User: The target is the bacterial FAD assembly factor SdhE: MESLSTFKKRLLYQSQHRGMREMDFLLGAFGERIQRMPRSELKEFEFLLSFSDQTLYSLFFDEGPLPEGVSKSLVKEVLTFKKM

The starting minibinder is: SLSKKEKKLIKNVVEDQAELLKEFIKYLKSKKRRKRLKKAFKELVKIANEEEIDAKEIKKAVRKLRKYVKEASKETPEAREIGEDMILELDLVL

Folding the sequences together gives this model.
């Protein structure tokens, strides 16, 4: 099992280096929130990150369906984070 | 009083502590410390499951568990690693 510190660093890197500008912007900006997340919330974020850019783009920008197992509250949190 | 966000954080931290504690105690040599940790955690769970969580009581229970985890973490290198993660999450509540 990864340490919490290593887990946060890996997820931050993965969220910032997807290679798609829209995804890197949206998910990468969420990095400050990652620092305050317990492991259970980090696991939910990791699962979200496991989906393709196409699926996530549809979800975030084209009113696409919520994939099974993805936290609805997490998706809402990601979408509202940058509007502050 | 505790906001909805704070209550959710406490619940998630308690759930994580349950899983971490199961692994943590495997690396402890002291039966006394294992029993004390389990008791402190059960107390935390009881307070966290109350219909209205008392902010002072939850923090007191978290500090007690944190203290026992920190002490027991010195027993082995594996306990130290797991204990550090336990403490990091407990500190989110404090």
């Amino acid at each position: 099992m990864e340490s919490l510190s290593t887990f946060k660093k890996r997820l931050l890197y993965q969220s910032q280096h997807r290679g798609m500008r829209e995804m890197d912007f949206l998910l990468g900006a969420f990095g400050e929130r990652i620092q305050r997340m317990p492991r259970s919330e980090l696991k939910e974020f990791e699962f979200l990150l496991s989906f393709s850019d196409q699926t996530l783009y549809s979800l975030f920008f084209d009113e696409g369906p919520l994939p099974e197992g993805v936290s609805k509250s997490l998706v809402k949190e990601v979408l509202t984070f940058k509007k502050m | 009083s505790l906001s909805k966000k704070e209550k959710k954080l406490i619940k998630n931290v308690v759930e994580d502590q349950a899983e971490l504690l199961k692994e943590f105690i495997k690396y402890l040599k002291s039966k006394k410390r294992r029993k004390r940790l389990k008791k402190a955690f059960k107390e935390l769970v009881k307070i966290a499951n109350e219909e209205e969580i008392d902010a002072k009581e939850i923090k007191k229970a978290v500090r007690k568990l944190r203290k026992y985890v920190k002490e027991a973490s010195k027993e082995t290198p594996e306990a130290r690693e797991i204990g550090e993660d336990m403490i990091l999450e407990l500190d989110l509540v404090l």

Model: Every structure and binding outcome here is a computed prediction, not a measurement.

User: What happens with Asp85 to Gln in the binder?

Model: Asp85 rests against the target's Ser3 and Leu4, hydrogen bonds to the Leu4 backbone and forms a salt bridge with Arg39. The variant is predicted to bind worse, with no reliable placement on the target. Glutamine is longer and neutral, so it probably cannot preserve that arrangement.

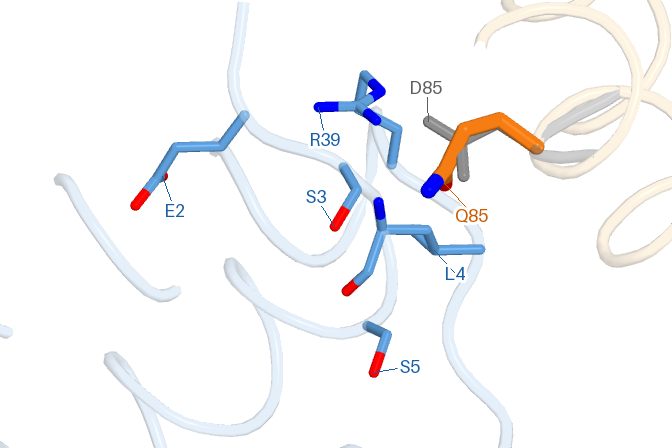
Asp85 to Gln, laid onto the earlier pose near Ser3, Leu4 and Arg39, with the old side chain gray, the new one orange and target residues blue. Throughout, dashed lines are the polar contacts of just the one model drawn; the text goes by what most predictions agree on, which may be fewer bonds.

User: And Leu20 to Tyr, in the binder's first helix?

Model: Leu20 only grazes the target's Met1. Predicted affinity is higher with tyrosine, and this becomes the working design. The ring lies against Met1, and the binder's Glu89 gains contact with target Leu4. The larger side chain seems to fill space that leucine leaves open.

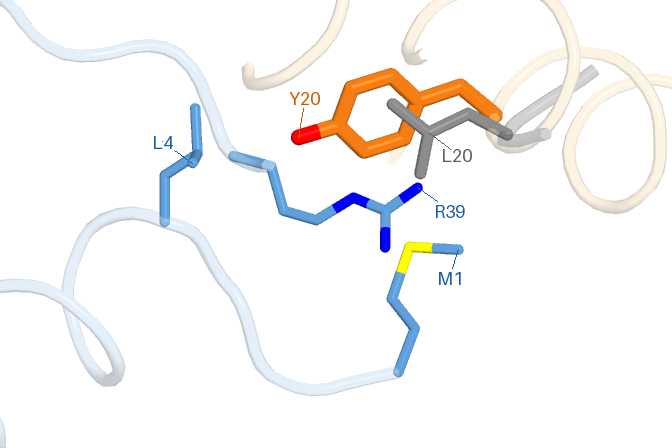
Leu20 to Tyr, with target Met1, Leu4 and Arg39.

User: What about Glu89 to Arg?

Model: Glu89, in the fourth helix, sits against the target's Leu4 and Pro38 and hydrogen bonds to the Arg39 backbone. This variant is expected to be a much weaker binder, and its position is uncertain. Arginine likely cannot accept that hydrogen bond, and it brings positive charge toward Arg39.

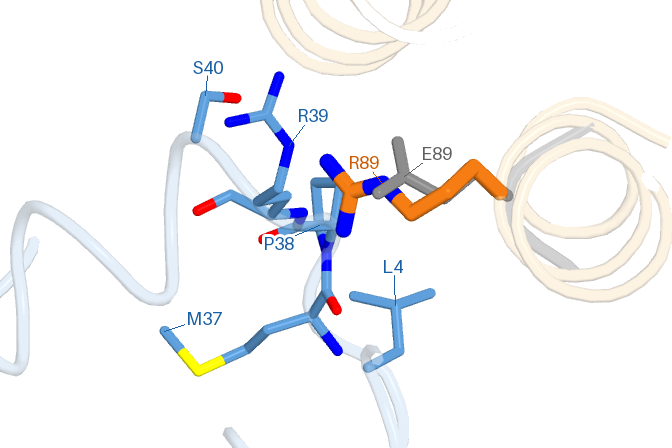
Arg replacing Glu89, overlaid on the earlier pose by target Leu4, Pro38 and Arg39.

User: How does Glu19 to Leu fare?

Model: Glu19 pairs with target Lys43 in the starting model but has no lasting contact in the working design. Predicted affinity is about the same. Leucine finds no partner either, which may explain the indifference, though the binder's Lys5 now lies near the like-charged target Arg33. The working design keeps Glu19.

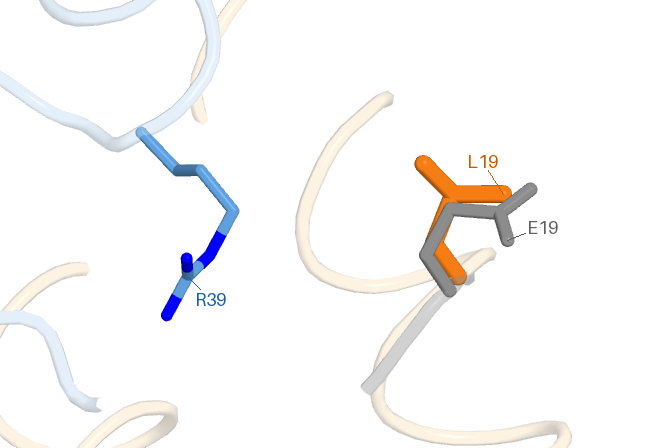
Glu19 to Leu, with target Arg39.

User: What does Leu92 to Asp do?

Model: Leu92, near the end of the fourth helix, nestles against the target's Arg36 and Pro38. The variant is predicted to bind worse. Aspartate loses Pro38 and only brushes Arg36, suggesting that this spot rewards nonpolar surface more than a charge opposite to the arginine's.

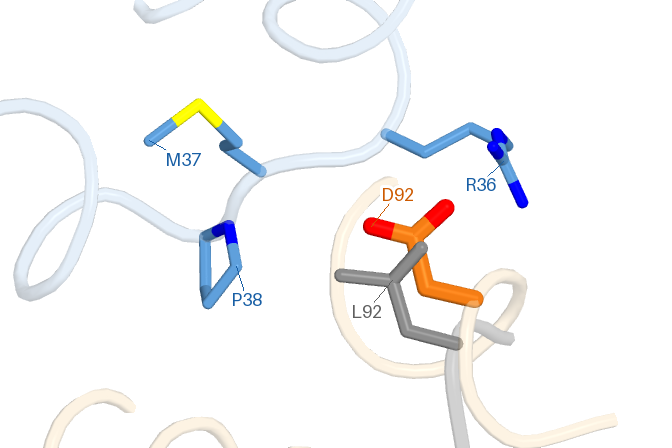
Leu92 to Asp, beside target Arg36 and Pro38.

User: Suppose Asn12 to Glu comes together with Lys64 to Glu?

Model: Asn12 hydrogen bonds to the target's Glu41, while Lys64, in the third helix, has no regular partner on the target. Predicted affinity is far lower, and no dependable complex emerges. Repulsion between Glu12 and Glu41 is plausible, but the effects of the two replacements cannot be separated.

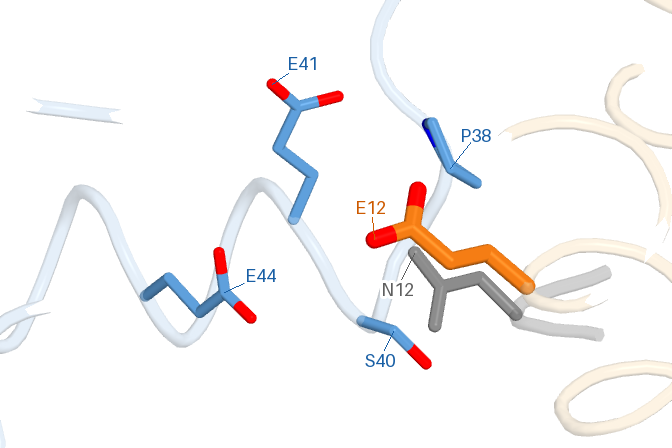
Asn12 to Glu, near target Ser40, Glu41 and Glu44.

User: And the binder's Lys8 to Phe?

Model: That lysine donates a hydrogen bond to the target's Ser73. With phenylalanine, the design is expected to be a weaker binder. The ring makes only glancing contact with target Glu41, so it apparently gives up a polar interaction for little in return.

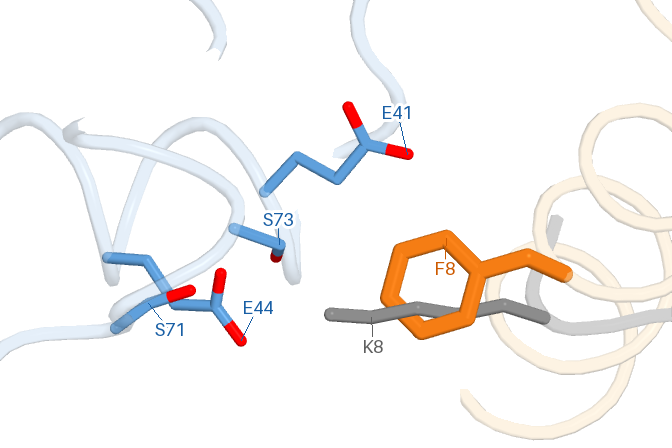
Binder Lys8 to Phe, with target Glu41 and Ser73.

User: What comes of Asp16 to Met?

Model: Asp16 fits against the target's Arg39 and Ser40, hydrogen bonding to their backbone and to the serine side chain. The variant is predicted to bind much worse and has no trustworthy pose. Backbone NH groups at the start of a helix often welcome a short carboxylate, which methionine probably cannot imitate.

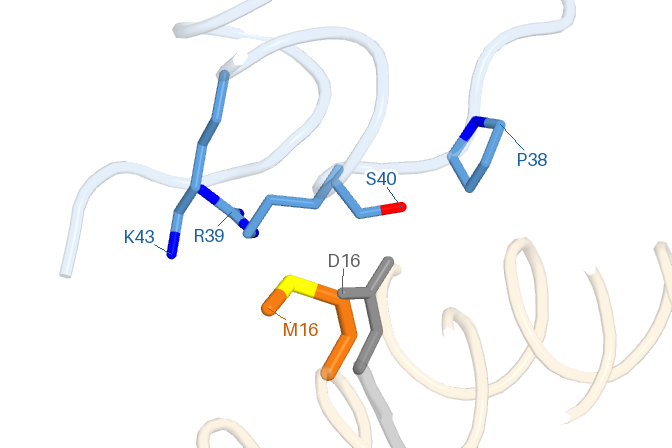
Asp16 to Met, by target Arg39 and Ser40.

User: What about Glu89 to Asp?

Model: Glu89 touches target Leu4 and Pro38 while bonding to the Arg39 backbone. Predicted affinity is much lower, and the binder is not placed with confidence. The charge is unchanged, so reach seems to matter: aspartate is one carbon shorter.

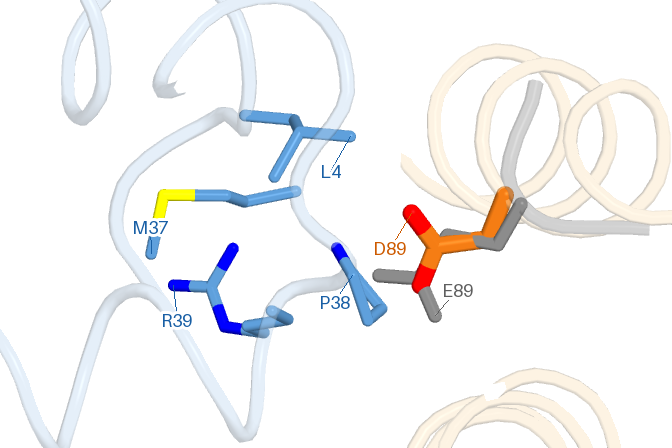
Glu89 to Asp, with target Leu4, Pro38 and Arg39.

User: How about Tyr20 to Trp?

Model: Tyr20 leans on the target's Met1. Tryptophan is predicted to bind worse. It lies against target Arg39 instead, and the binder's Glu19 gains a salt bridge to that arginine. However, Asp16 loses its hydrogen bond to the target's Ser40 side chain, and Glu89 loses target Leu4. The bulkier ring may be disturbing its neighbours.

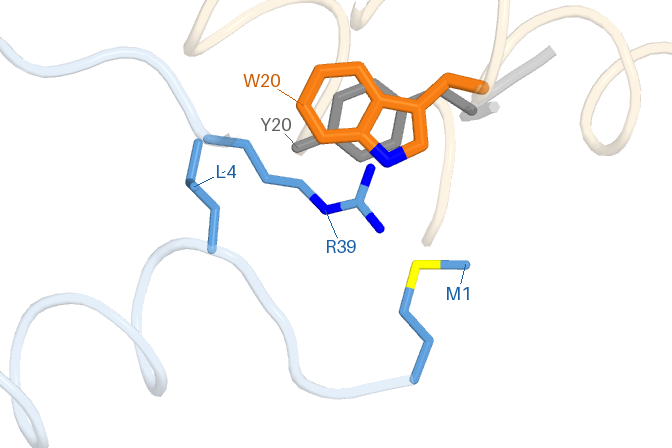
Tyr20 to Trp, near target Met1, Leu4 and Arg39.

User: And Glu89 to Ser?

Model: Again the replacement removes glutamate's contacts with target Leu4, Pro38 and the Arg39 backbone. The expected result is a far weaker binder, without a settled pose. Serine can hydrogen bond, but it is uncharged and presumably too short to span the gap.

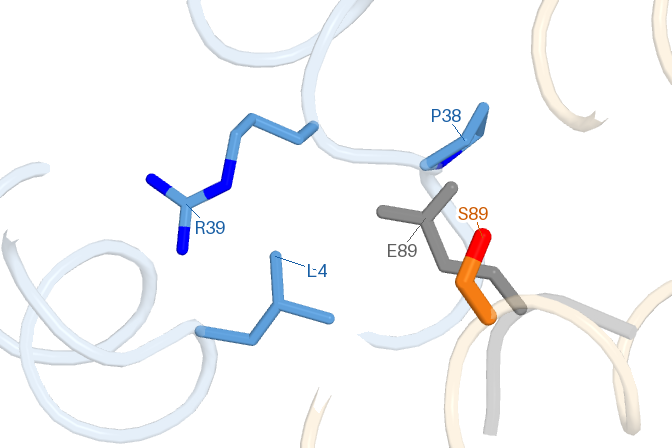
Glu89 to Ser, alongside target Leu4, Pro38 and Arg39.

User: What happens with Leu9 to Arg?

Model: Leu9, in the first helix, contacts the target's Pro38. The variant is predicted to bind better and becomes the working design. Arginine keeps Pro38, lies along Glu41 and forms a salt bridge with it, and hydrogen bonds to the Arg36 backbone. Its flexible stem likely stands in for leucine while its charged tip reaches new partners.

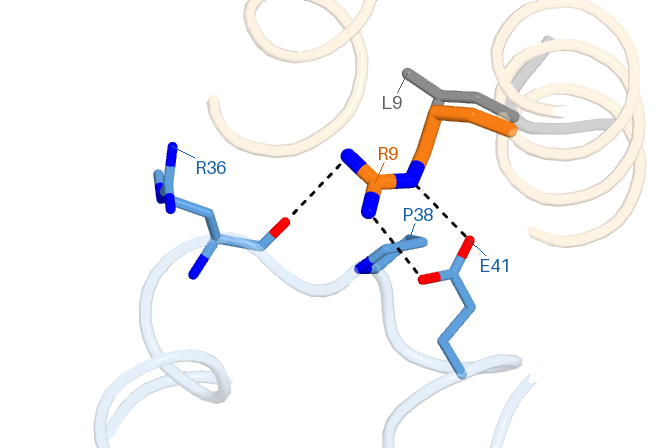
Leu9 to Arg, with target Arg36, Pro38 and Glu41.

User: What about Asp16 to Ile with Glu89 to Leu?

Model: Both original residues hydrogen bond to the target's Arg39 backbone, with Asp16 also engaging Ser40 and Glu89 touching Leu4 and Pro38. Predicted affinity is far lower, and the docking is unreliable. Neither nonpolar side chain can supply those bonds, a likely cause, though the share of each is unknown.

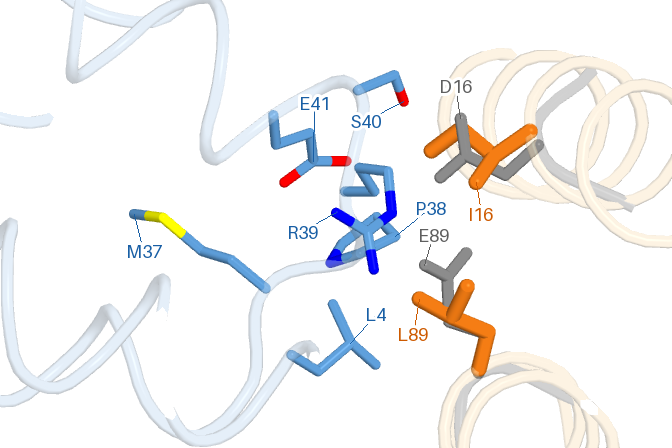
Asp16 to Ile and Glu89 to Leu, superimposed on the earlier pose around target Pro38, Arg39 and Ser40.

User: And Arg9 to Glu with Tyr20 to Leu?

Model: Arg9 engages the target's Arg36, Pro38 and Glu41. Tyr20 touches Met1 and, in the current working design, also rests on Arg39 and hydrogen bonds to it. The pair is predicted to bind much worse, leaving the pose in doubt. Glu9 may repel Glu41, and leucine lacks tyrosine's hydroxyl, so both could contribute.

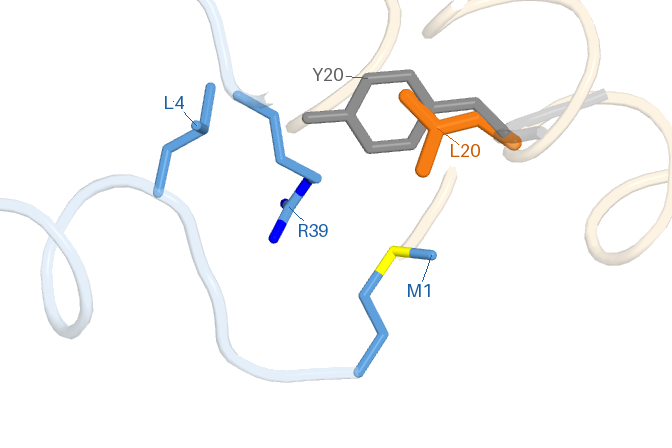
Tyr20 to Leu, with target Met1, Leu4 and Arg39.

User: How do Asp16 to Asn and Asp85 to His fare together?

Model: Asp16 holds the target's Arg39 and Ser40, while Asp85 bonds to the Leu4 backbone and pairs with Arg39's charge. This variant is expected to be a much weaker binder, and no convincing complex is found. Removing negative charge around Arg39 probably hurts even when the new residues are polar, but neither replacement is isolated here.

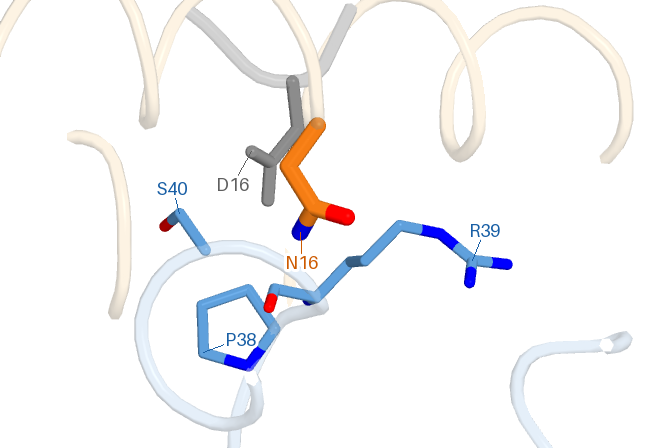
Asp16 to Asn, next to target Pro38, Arg39 and Ser40.

User: What does Arg9 to Trp do?

Model: Arg9 covers the target's Pro38, bonds to the Arg36 backbone and bridges to Glu41. With tryptophan, predicted affinity is far lower and the placement is uncertain. Since leucine is tolerated here, lost charge seems an incomplete explanation, and the broad, rigid ring may simply not fit.

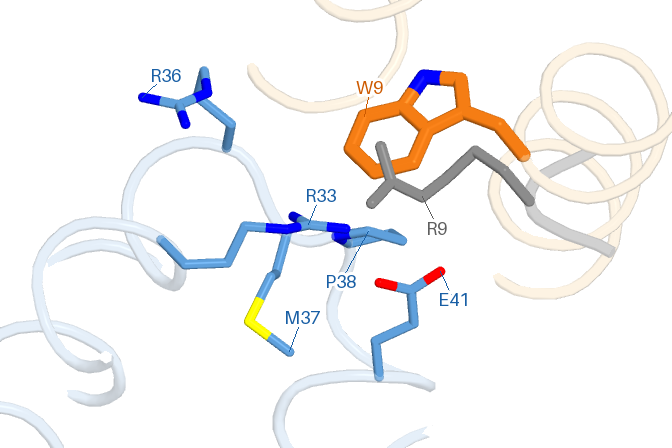
Arg9 to Trp, near target Arg36, Pro38 and Glu41.

User: What about Val62 to Ile with Leu88 to Glu?

Model: Val62, in the third helix, makes no persistent target contact, and Leu88, in the fourth, rests on the target's Leu4. The variant is predicted to bind better, and both replacements enter the working design. Glu88 retains Leu4 and adds a salt bridge to the target's Lys8, while Ile62 remains without a partner. The bridge is a plausible reason, although a contribution from Ile62 cannot be excluded.

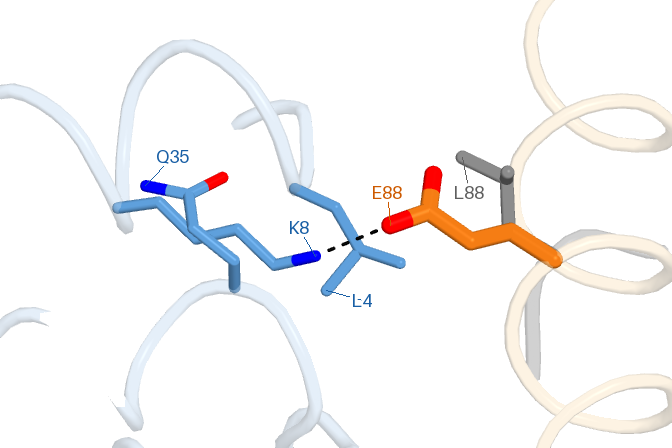
Leu88 to Glu, with target Leu4, Lys8 and Gln35.

User: And Glu89 to Met?

Model: Glu89 still meets the target's Leu4, Pro38 and Arg39 backbone. Methionine is predicted to bind much worse. It preserves the Leu4 and Pro38 contacts but loses the hydrogen bond. The binder's Tyr20 and Asp85 also lose their polar links to Arg39, although Glu19 gains a salt bridge there. Length alone seems insufficient, and the carboxylate may help organize this whole cluster.

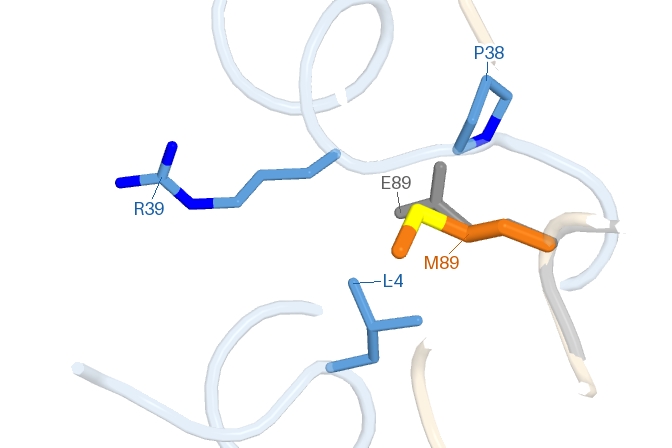
Glu89 to Met, against target Leu4, Pro38 and Arg39.

User: What happens with Lys5 to Gln?

Model: Lys5, early in the first helix, just skims the target's Glu77. Predicted affinity is essentially unchanged. Glutamine makes no sustained contact, suggesting that the original touch contributes little. The working design keeps Lys5.

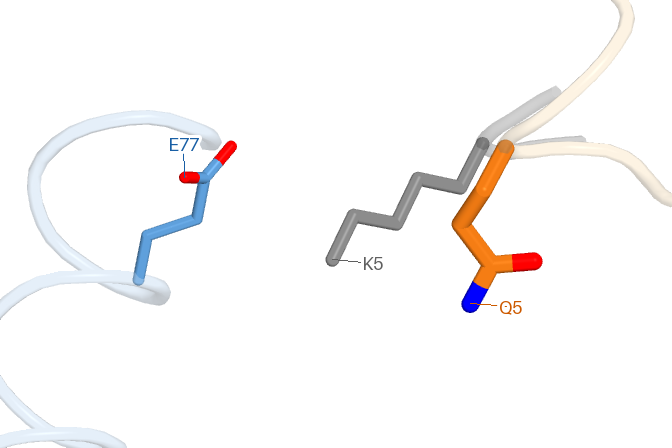
Lys5 to Gln, with target Glu77.

User: Which design comes out best overall?

Model: It is the working design carrying Leu9 to Arg, Leu20 to Tyr, Val62 to Ile and Leu88 to Glu. It is predicted to bind far better than the start, with a confidently modelled interface.

Its sequence is: SLSKKEKKRIKNVVEDQAEYLKEFIKYLKSKKRRKRLKKAFKELVKIANEEEIDAKEIKKAIRKLRKYVKEASKETPEAREIGEDMIEELDLVL

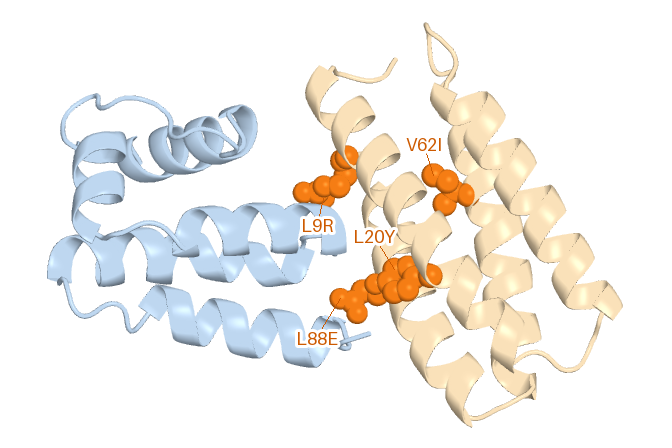
The whole final complex, with the target pale blue, the binder pale orange and the side chains that differ from the start as orange spheres.

User: So what does this target want from a binder?

Model: The predictions favor a binder whose first and fourth helices meet around the target's Pro38, Arg39 and Ser40. Acidic side chains carry the core: Asp16 for the Arg39 and Ser40 backbone, Asp85 for Arg39's charge and the Leu4 backbone, and Glu89, which appears to need both its length and its carboxylate to hold the Arg39 backbone.

Around them, the models favor Arg9 and the hydrogen-bonding Asn12 facing target Glu41, Tyr20 against Met1 and Arg39, and nonpolar Val13 and Leu92 on Pro38. Glu88 appears to suit the target's Leu4 and Lys8, though it is only assessed together with Ile62. Binder positions 5 and 19 tolerate the replacements tried.

The predictions argue against removing or shortening the core acids, placing tryptophan at binder position 9 or 20, phenylalanine at 8, or aspartate at 92. Less certainly, since the evidence comes from paired replacements, they also disfavor negative charge facing the target's Glu41.